The SCP2 domain-containing protein from bacteria presents a chemically mixed site: a helix and a strand that both carry glutamates, flanked by loops containing prolines and lysines. A binder has to cover the small nonpolar patches without stripping water from charged groups that it cannot pair.

Target sequence: MATIKEVMESLPGIFKPGKAKGWNRVILFDLGGEEPSKWTLTIQDGAASVEEGETTKPRLIITGNSEHIVQMFTGEVPPMKLVNSRKVKMKGPMMDSIAFSGLWDIPKKG

Starting nanobody (VHH): EVQLVESGGGLVQPGGSLRLSCAASGFTVSDVFMAWYRQAPGKGRELVAGIFRSGDTFYADSVKGRFTISRDNAKNTLYLQMNSLRPEDTAVYYCAASARDRDNGRKTRPYWGQGTLVTVSS

A model of the two together, with the target as the first chain:
Amino acid sequence: MATIKEVMESLPGIFKPGKAKGWNRVILFDLGGEEPSKWTLTIQDGAASVEEGETTKPRLIITGNSEHIVQMFTGEVPPMKLVNSRKVKMKGPMMDSIAFSGLWDIPKKG
Amino acid sequence: EVQLVESGGGLVQPGGSLRLSCAASGFTVSDVFMAWYRQAPGKGRELVAGIFRSGDTFYADSVKGRFTISRDNAKNTLYLQMNSLRPEDTAVYYCAASARDRDNGRKTRPYWGQGTLVTVSS
Repeated sequence: MATIKEVMESLPGIFKPGKAKGWNRVILFDLGGEEPSKWTLTIQDGAASVEEGETTKPRLIITGNSEHIVQMFTGEVPPMKLVNSRKVKMKGPMMDSIAFSGLWDIPKKG
Repeated sequence: EVQLVESGGGLVQPGGSLRLSCAASGFTVSDVFMAWYRQAPGKGRELVAGIFRSGDTFYADSVKGRFTISRDNAKNTLYLQMNSLRPEDTAVYYCAASARDRDNGRKTRPYWGQGTLVTVSS
């Protein structure tokens, strides 16, 4: 099973390439659960990069337990299910949350 | 320093098979997330398959059951076995790795190969 560190470090490689050109945002993942951690995801010039640690002025803050973030990005649980059950929460402007949700190539599990 | 070089593309009939290879240098293939993407003419790149450091894999719905991603640590190479090929699989296939940035070792970023063309045509 993939760890939260493995999943977060995979995000640049599952980001839809060239997507969101001109949409430059810094996103904080503020994670609890079994492996609490903070991760800064930067989307700039149509590419994603990630590093561990927090930032002072994120545009979006994603909160949730690390095990649920793993489920979301590995396609084990649909993102809408995790958000609707409040296991994953997004804080920030609604339009940025919608744009963010469309940036990832996550295969759905049947 | 990081390099990814794809090979194995070519022209194949529908229903045929190909195996793509991605030779990696500058990192060990089992230490990072790796993936295959493809780009059909006039379309954006799309994820085809991925493999985590742990060995866990996932696939786009359009290729599940037909394509298999794997790696060979001794050859430091990522593979994509493509079976039951269809005309809609025609694309340039790219190898990608999510690896540490050369100038900022705290950052993880994508690296790409140059691509190998697969044409499925009768």

All structures and outcomes described here were predicted computationally, and none was measured. Residues are numbered sequentially along each chain, not by an antibody scheme. Every substitution was made in the binder, on the current lead, which was initially the starting nanobody.

K107N, in CDR3, ranked far lower than the start. The lysine had only grazed target strand residues S49, V50 and E51, and the variant could not be placed reliably, so the contacts did not explain the loss.

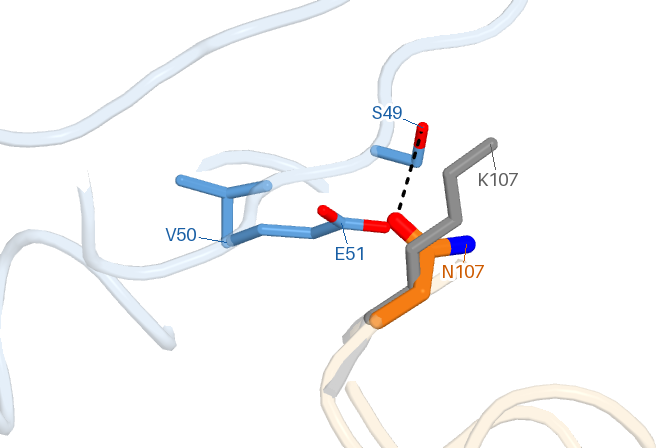
K107N beside target S49, V50 and E51, with the old side chain gray, the new one orange and target residues blue. Throughout, dashed lines are the polar contacts of just the one model drawn; the text counts only contacts that most of the models share.

S98K, also in CDR3, was predicted to impair binding severely. The serine had hydrogen-bonded to the backbone of target E9. No dependable pose emerged, but a long, charged side chain may not have fitted so close to the helix.

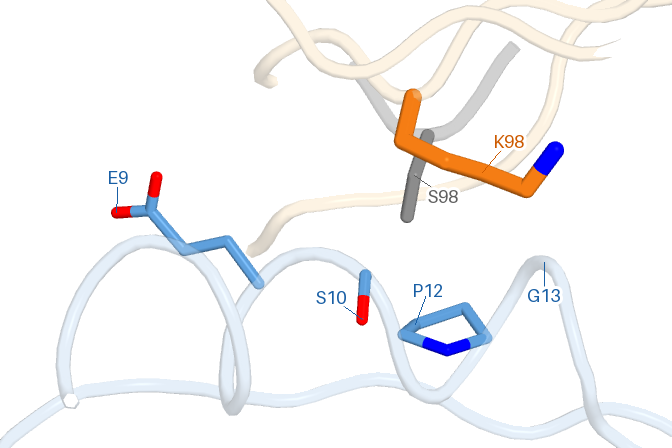
S98K with target E9, S10, P12 and G13.

The F33Y/R106N design ranked lower. In CDR1, F33 had rested on target S10, G13 and I14, while R106 in CDR3 had formed a salt bridge with target E51 and a hydrogen bond to the E52 backbone. The new arrangement was uncertain, and the added hydroxyl could not be judged separately from the lost charge.

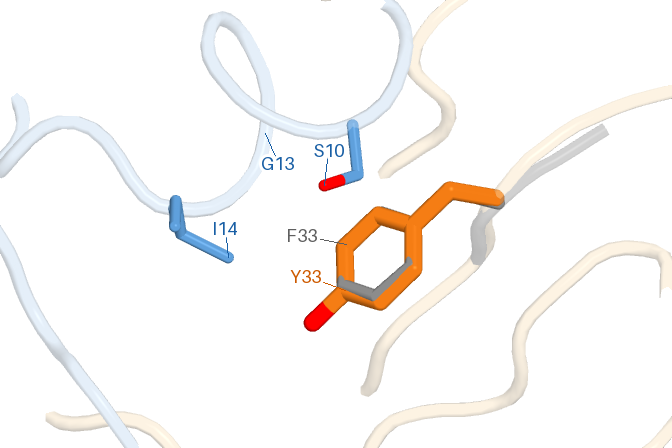
F33Y with target S10, G13 and I14.

D56T/K107Y also ranked below the start, without a trustworthy pose. D56 in CDR2 had hydrogen-bonded to the backbone of target M1 and A2. Disturbing those bonds could have mattered, as could putting a ring beside the target strand.

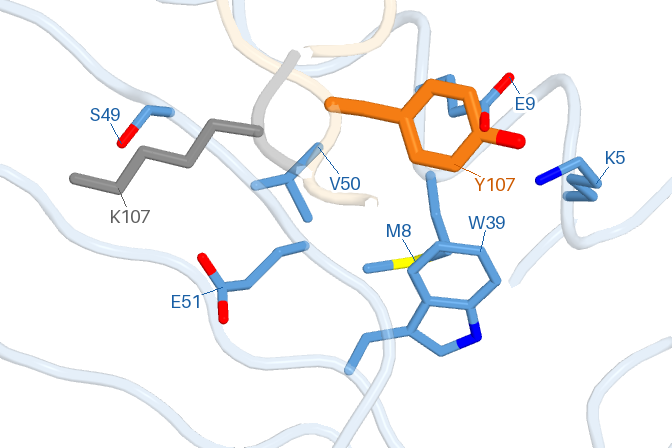
K107Y laid onto the earlier design's pose, near target residues including E9, W39, S49, V50 and E51.

With D56V/P110F, the ranking fell steeply. Valine could not supply the aspartate's side-chain hydrogen bonds, and phenylalanine replaced a compact CDR3 proline that had lain against target P12. Either could have been responsible, and the modelled complex was too uncertain to interpret.

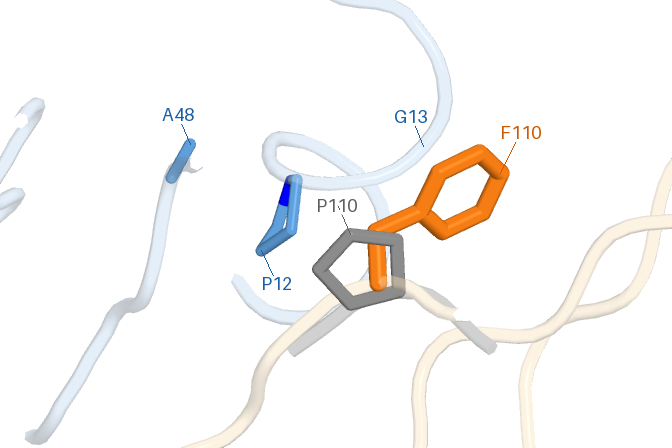
P110F with target P12, G13 and A48.

T108V, in CDR3, ranked far higher and became the current lead. Like threonine, valine touched target E9 and made a backbone-to-backbone hydrogen bond with V50, but it also packed against V50. The two side chains are almost identical in shape, so exchanging a hydroxyl for a methyl probably suited a nonpolar spot between helix and strand.

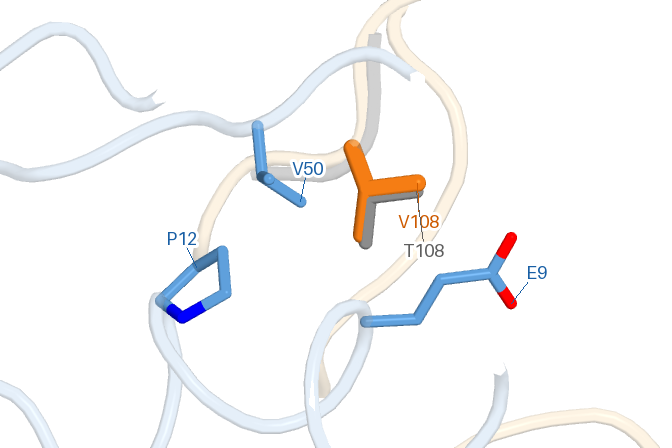
T108V with target E9, P12 and V50.

Y59F, in CDR2, left the ranking essentially unchanged and was not kept. Tyrosine had skimmed target P107 and K108, and phenylalanine skimmed only K108, suggesting that the hydroxyl contributed little.

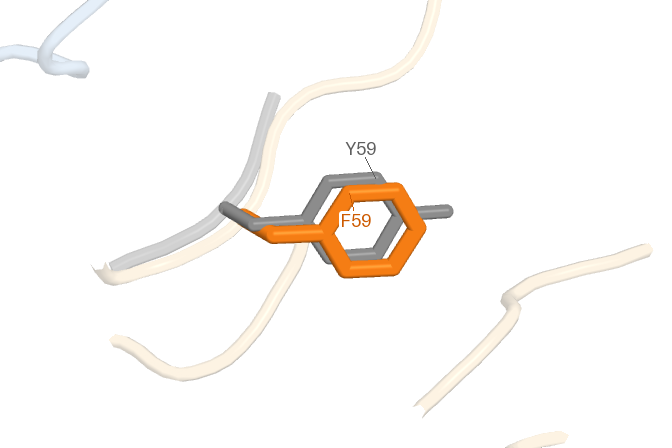
Y59F, with no target residue close enough to be drawn.

F58L/S98I was predicted to impair binding. In CDR2, leucine retained the contact with target P107 and added T74. Isoleucine lay against target P12 and G13 but lost the hydrogen bonds that serine made in the current lead to the E9, S10 and G13 backbone. Binder L47 gained target I14, while binder R45 and W112 lost P17 and binder P110 lost P12. The new nonpolar contacts apparently did not compensate, although neither substitution was isolated.

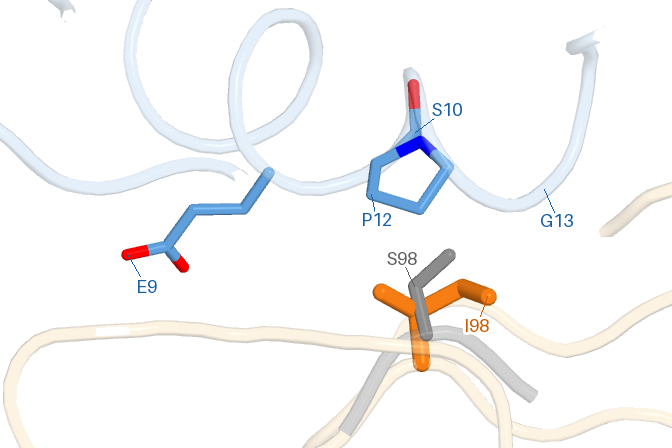
S98I with target E9, S10, P12 and G13.

K107H ranked far lower. In the current lead, lysine lay along target S49 and E51, whereas histidine engaged only S49, adding a hydrogen bond. Binder N104 also lost its bond to target E51, and binder F52 lost target V7 and T74. Lysine's reach and positive charge may suit this acidic strand, which would also fit the asparagine and tyrosine designs.

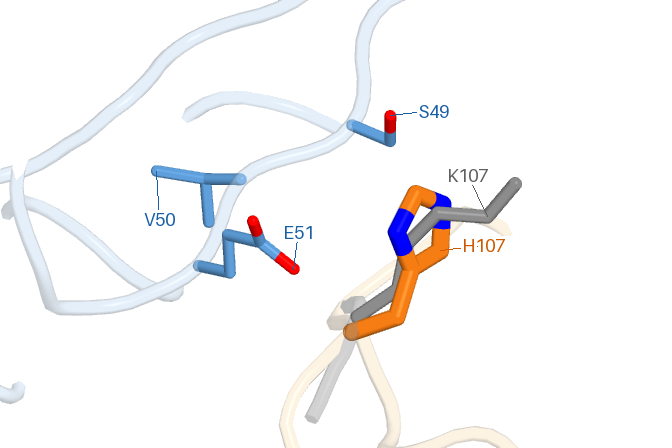
K107H with target S49, V50 and E51.

R53Y, in CDR2, was predicted to improve binding and was carried forward. Arginine had simply leaned on target E6, without a salt bridge. Tyrosine kept that contact and added hydrogen bonds to E6 involving the backbone of each partner, which may have seated the loop better on the helix.

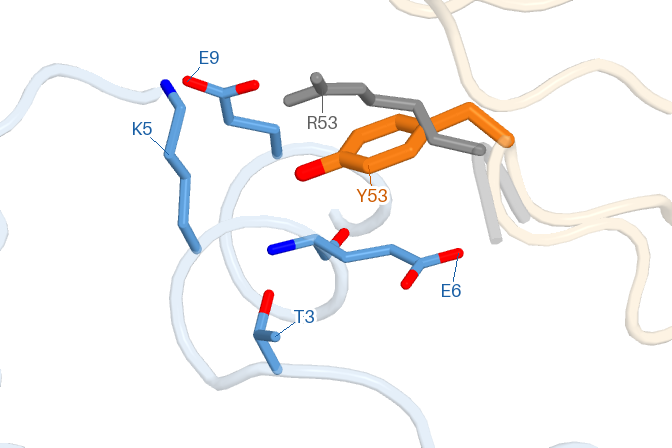
R53Y with target T3, K5, E6 and E9.

Y53P/F58R ranked higher again and took over as the current lead. Proline stayed against target E6 but gave up the hydrogen bonds. Where F58 had touched only target P107, arginine also reached T74 and K109, hydrogen-bonded to the T74 backbone and formed a salt bridge with E76. Framework residues L47 and K64 gained contacts with target P107 and G110, respectively. The arginine offered a plausible explanation, but proline might also have stiffened the loop, and the credit belonged to the pair.

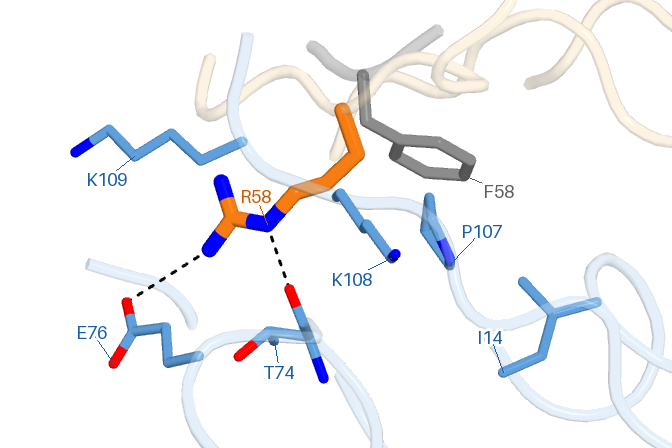
F58R with target residues including T74, E76, P107 and K109.

R106N alone ranked about level with the current lead and was set aside. Asparagine lost the salt bridge to target E51 and the bond to the E52 backbone. Binder K107 also left E51, while binder D61 gained target K108. The salt bridge seemed dispensable here, perhaps because water could satisfy the glutamate instead.

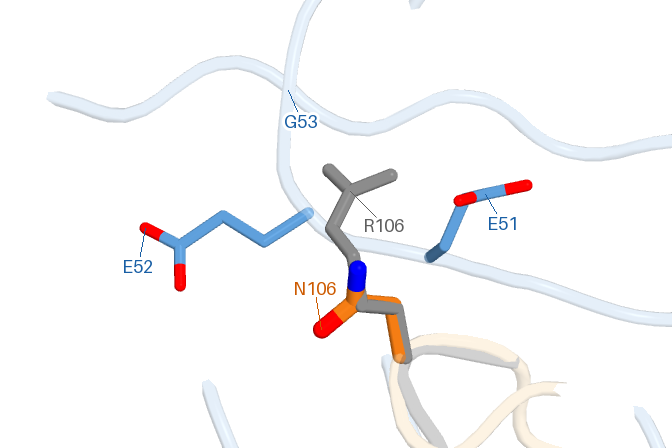
R106N with target E51, E52 and G53.

For F33Q, the prediction was a large impairment of binding. The ring had covered target S10, G13 and I14, but glutamine reached only S10. Binder R106 gained packing with target E51, yet binder F52, R58 and S98 lost interactions with target E6, E76 and E9, respectively. Glycine leaves a flat patch on a helix, which a phenyl ring probably covered better than a flexible amide.

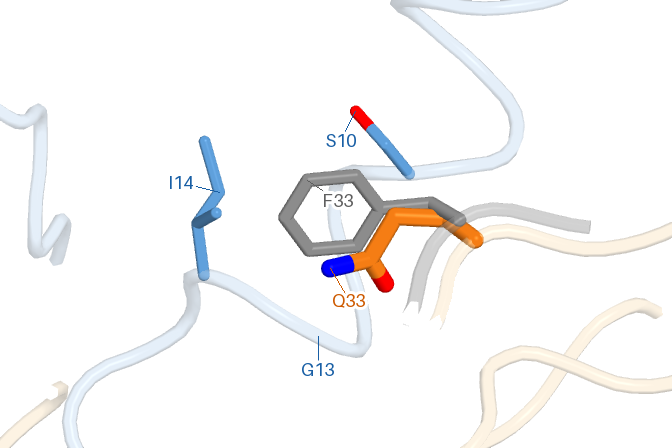
F33Q with target S10, G13 and I14.

F33N/V108T ranked far lower and yielded no reliable complex. It removed both the ring over target G13 and the methyl beside V50. The separate effects were unresolved, but the outcome agreed with the earlier single substitutions favoring nonpolar residues at both positions.

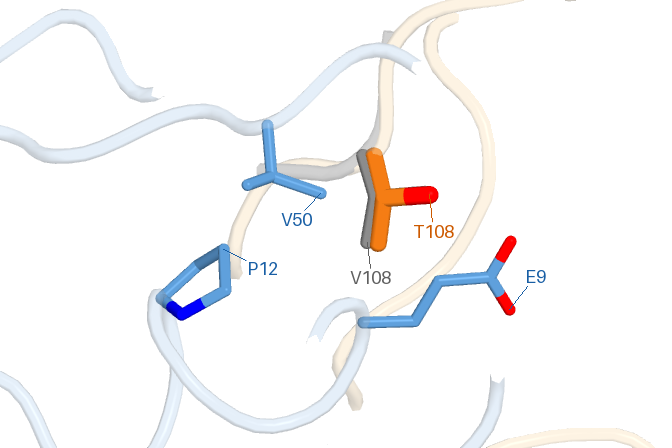
V108T with target E9, P12 and V50.

D56F made no appreciable difference, so the current lead stood. By now the aspartate only brushed target M1 and A2. Phenylalanine settled against target T74, while binder F52 lost that contact and binder R58 lost its salt bridge to E76, so gains and losses may have cancelled.

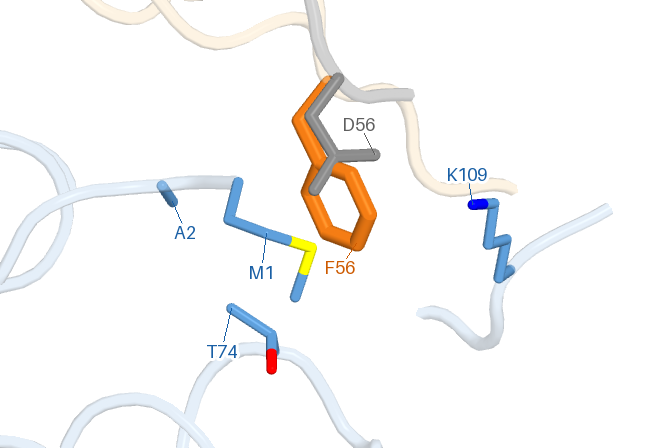
D56F with target M1, A2, T74 and K109.

Y59F, retried in this background, again ranked about the same and was not adopted. Previously peripheral, the residue gained a backbone-to-backbone hydrogen bond with target K108 and contact with G110. Across the interface, binder K107 and V108 lost their packing against target E51 and V50, possibly offsetting this.

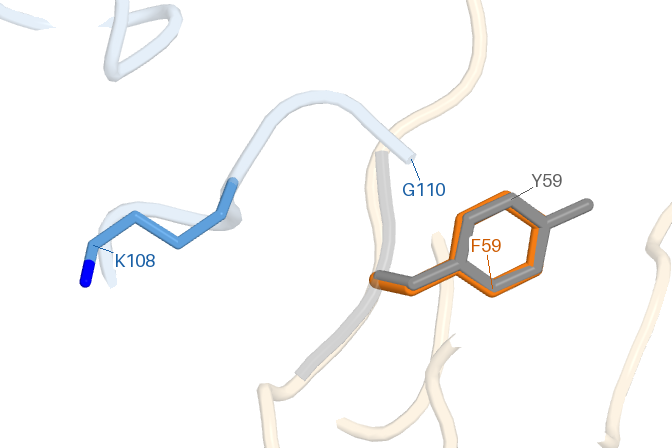
Y59F with target K108 and G110.

Predicted binding held steady with R109V, in CDR3, which was not retained. Both side chains made only glancing contact with target P12, A48 and S49, consistent with a tolerant position.

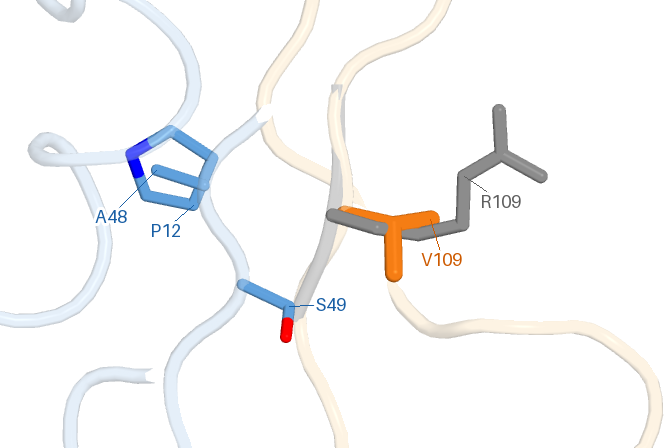
R109V with target P12, A48 and S49.

P53I/R106S ranked lower. Isoleucine still touched target E6, although the neighboring binder F52 no longer did. Serine hydrogen-bonded to target E51, replacing arginine's salt bridge and its bond to the E52 backbone. Since R106N had been tolerated, losing the proline was a reasonable suspect, but neither substitution was tested alone.

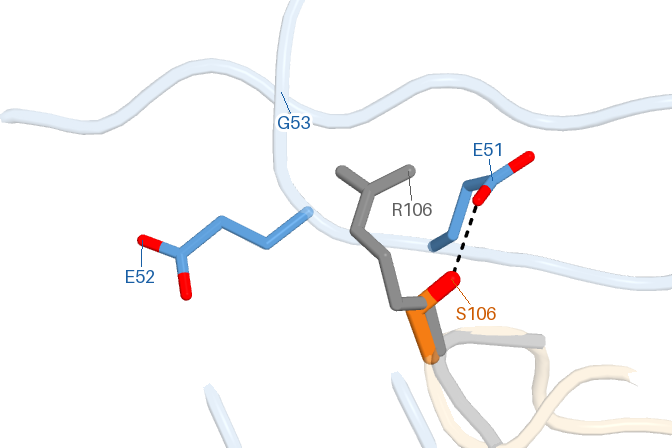
R106S with target E51, E52 and G53.

The best design overall carried R53P/F58R/T108V relative to the start. It ranked far higher than the starting nanobody, and its interface was predicted with confidence.

Final sequence: EVQLVESGGGLVQPGGSLRLSCAASGFTVSDVFMAWYRQAPGKGRELVAGIFPSGDTRYADSVKGRFTISRDNAKNTLYLQMNSLRPEDTAVYYCAASARDRDNGRKVRPYWGQGTLVTVSS

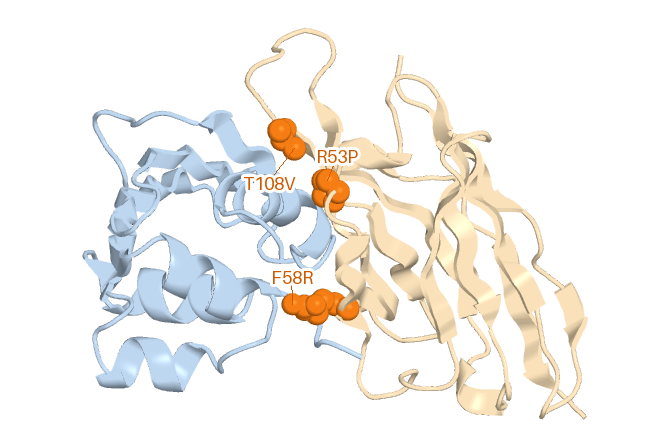
The whole final complex, with the target pale blue, the binder pale orange and side chains that differ from the start as orange spheres.

For this target, the predictions favored closely fitted nonpolar contacts bordered by long, basic side chains. On the binder, that meant phenylalanine at 33 over target G13 and I14, valine at 108 against target V50, and a small hydrogen-bonding serine at 98 beside the helix backbone. They also favored lysine at 107 along the acidic strand and, as a pair, proline at 53 by target E6 with arginine at 58 reaching T74 and E76. Binder F52 and P110 added packing, and framework Y37, R45 and W112 covered target P17, though none of these was varied alone.

Binder positions 56, 59, 106 and 109 each tolerated the single substitution tried there. The predictions argued against polar replacements at 33 or 108, bulky residues at 98 and replacing the lysine at 107, and they did not reliably reward a new contact when existing ones were lost in exchange.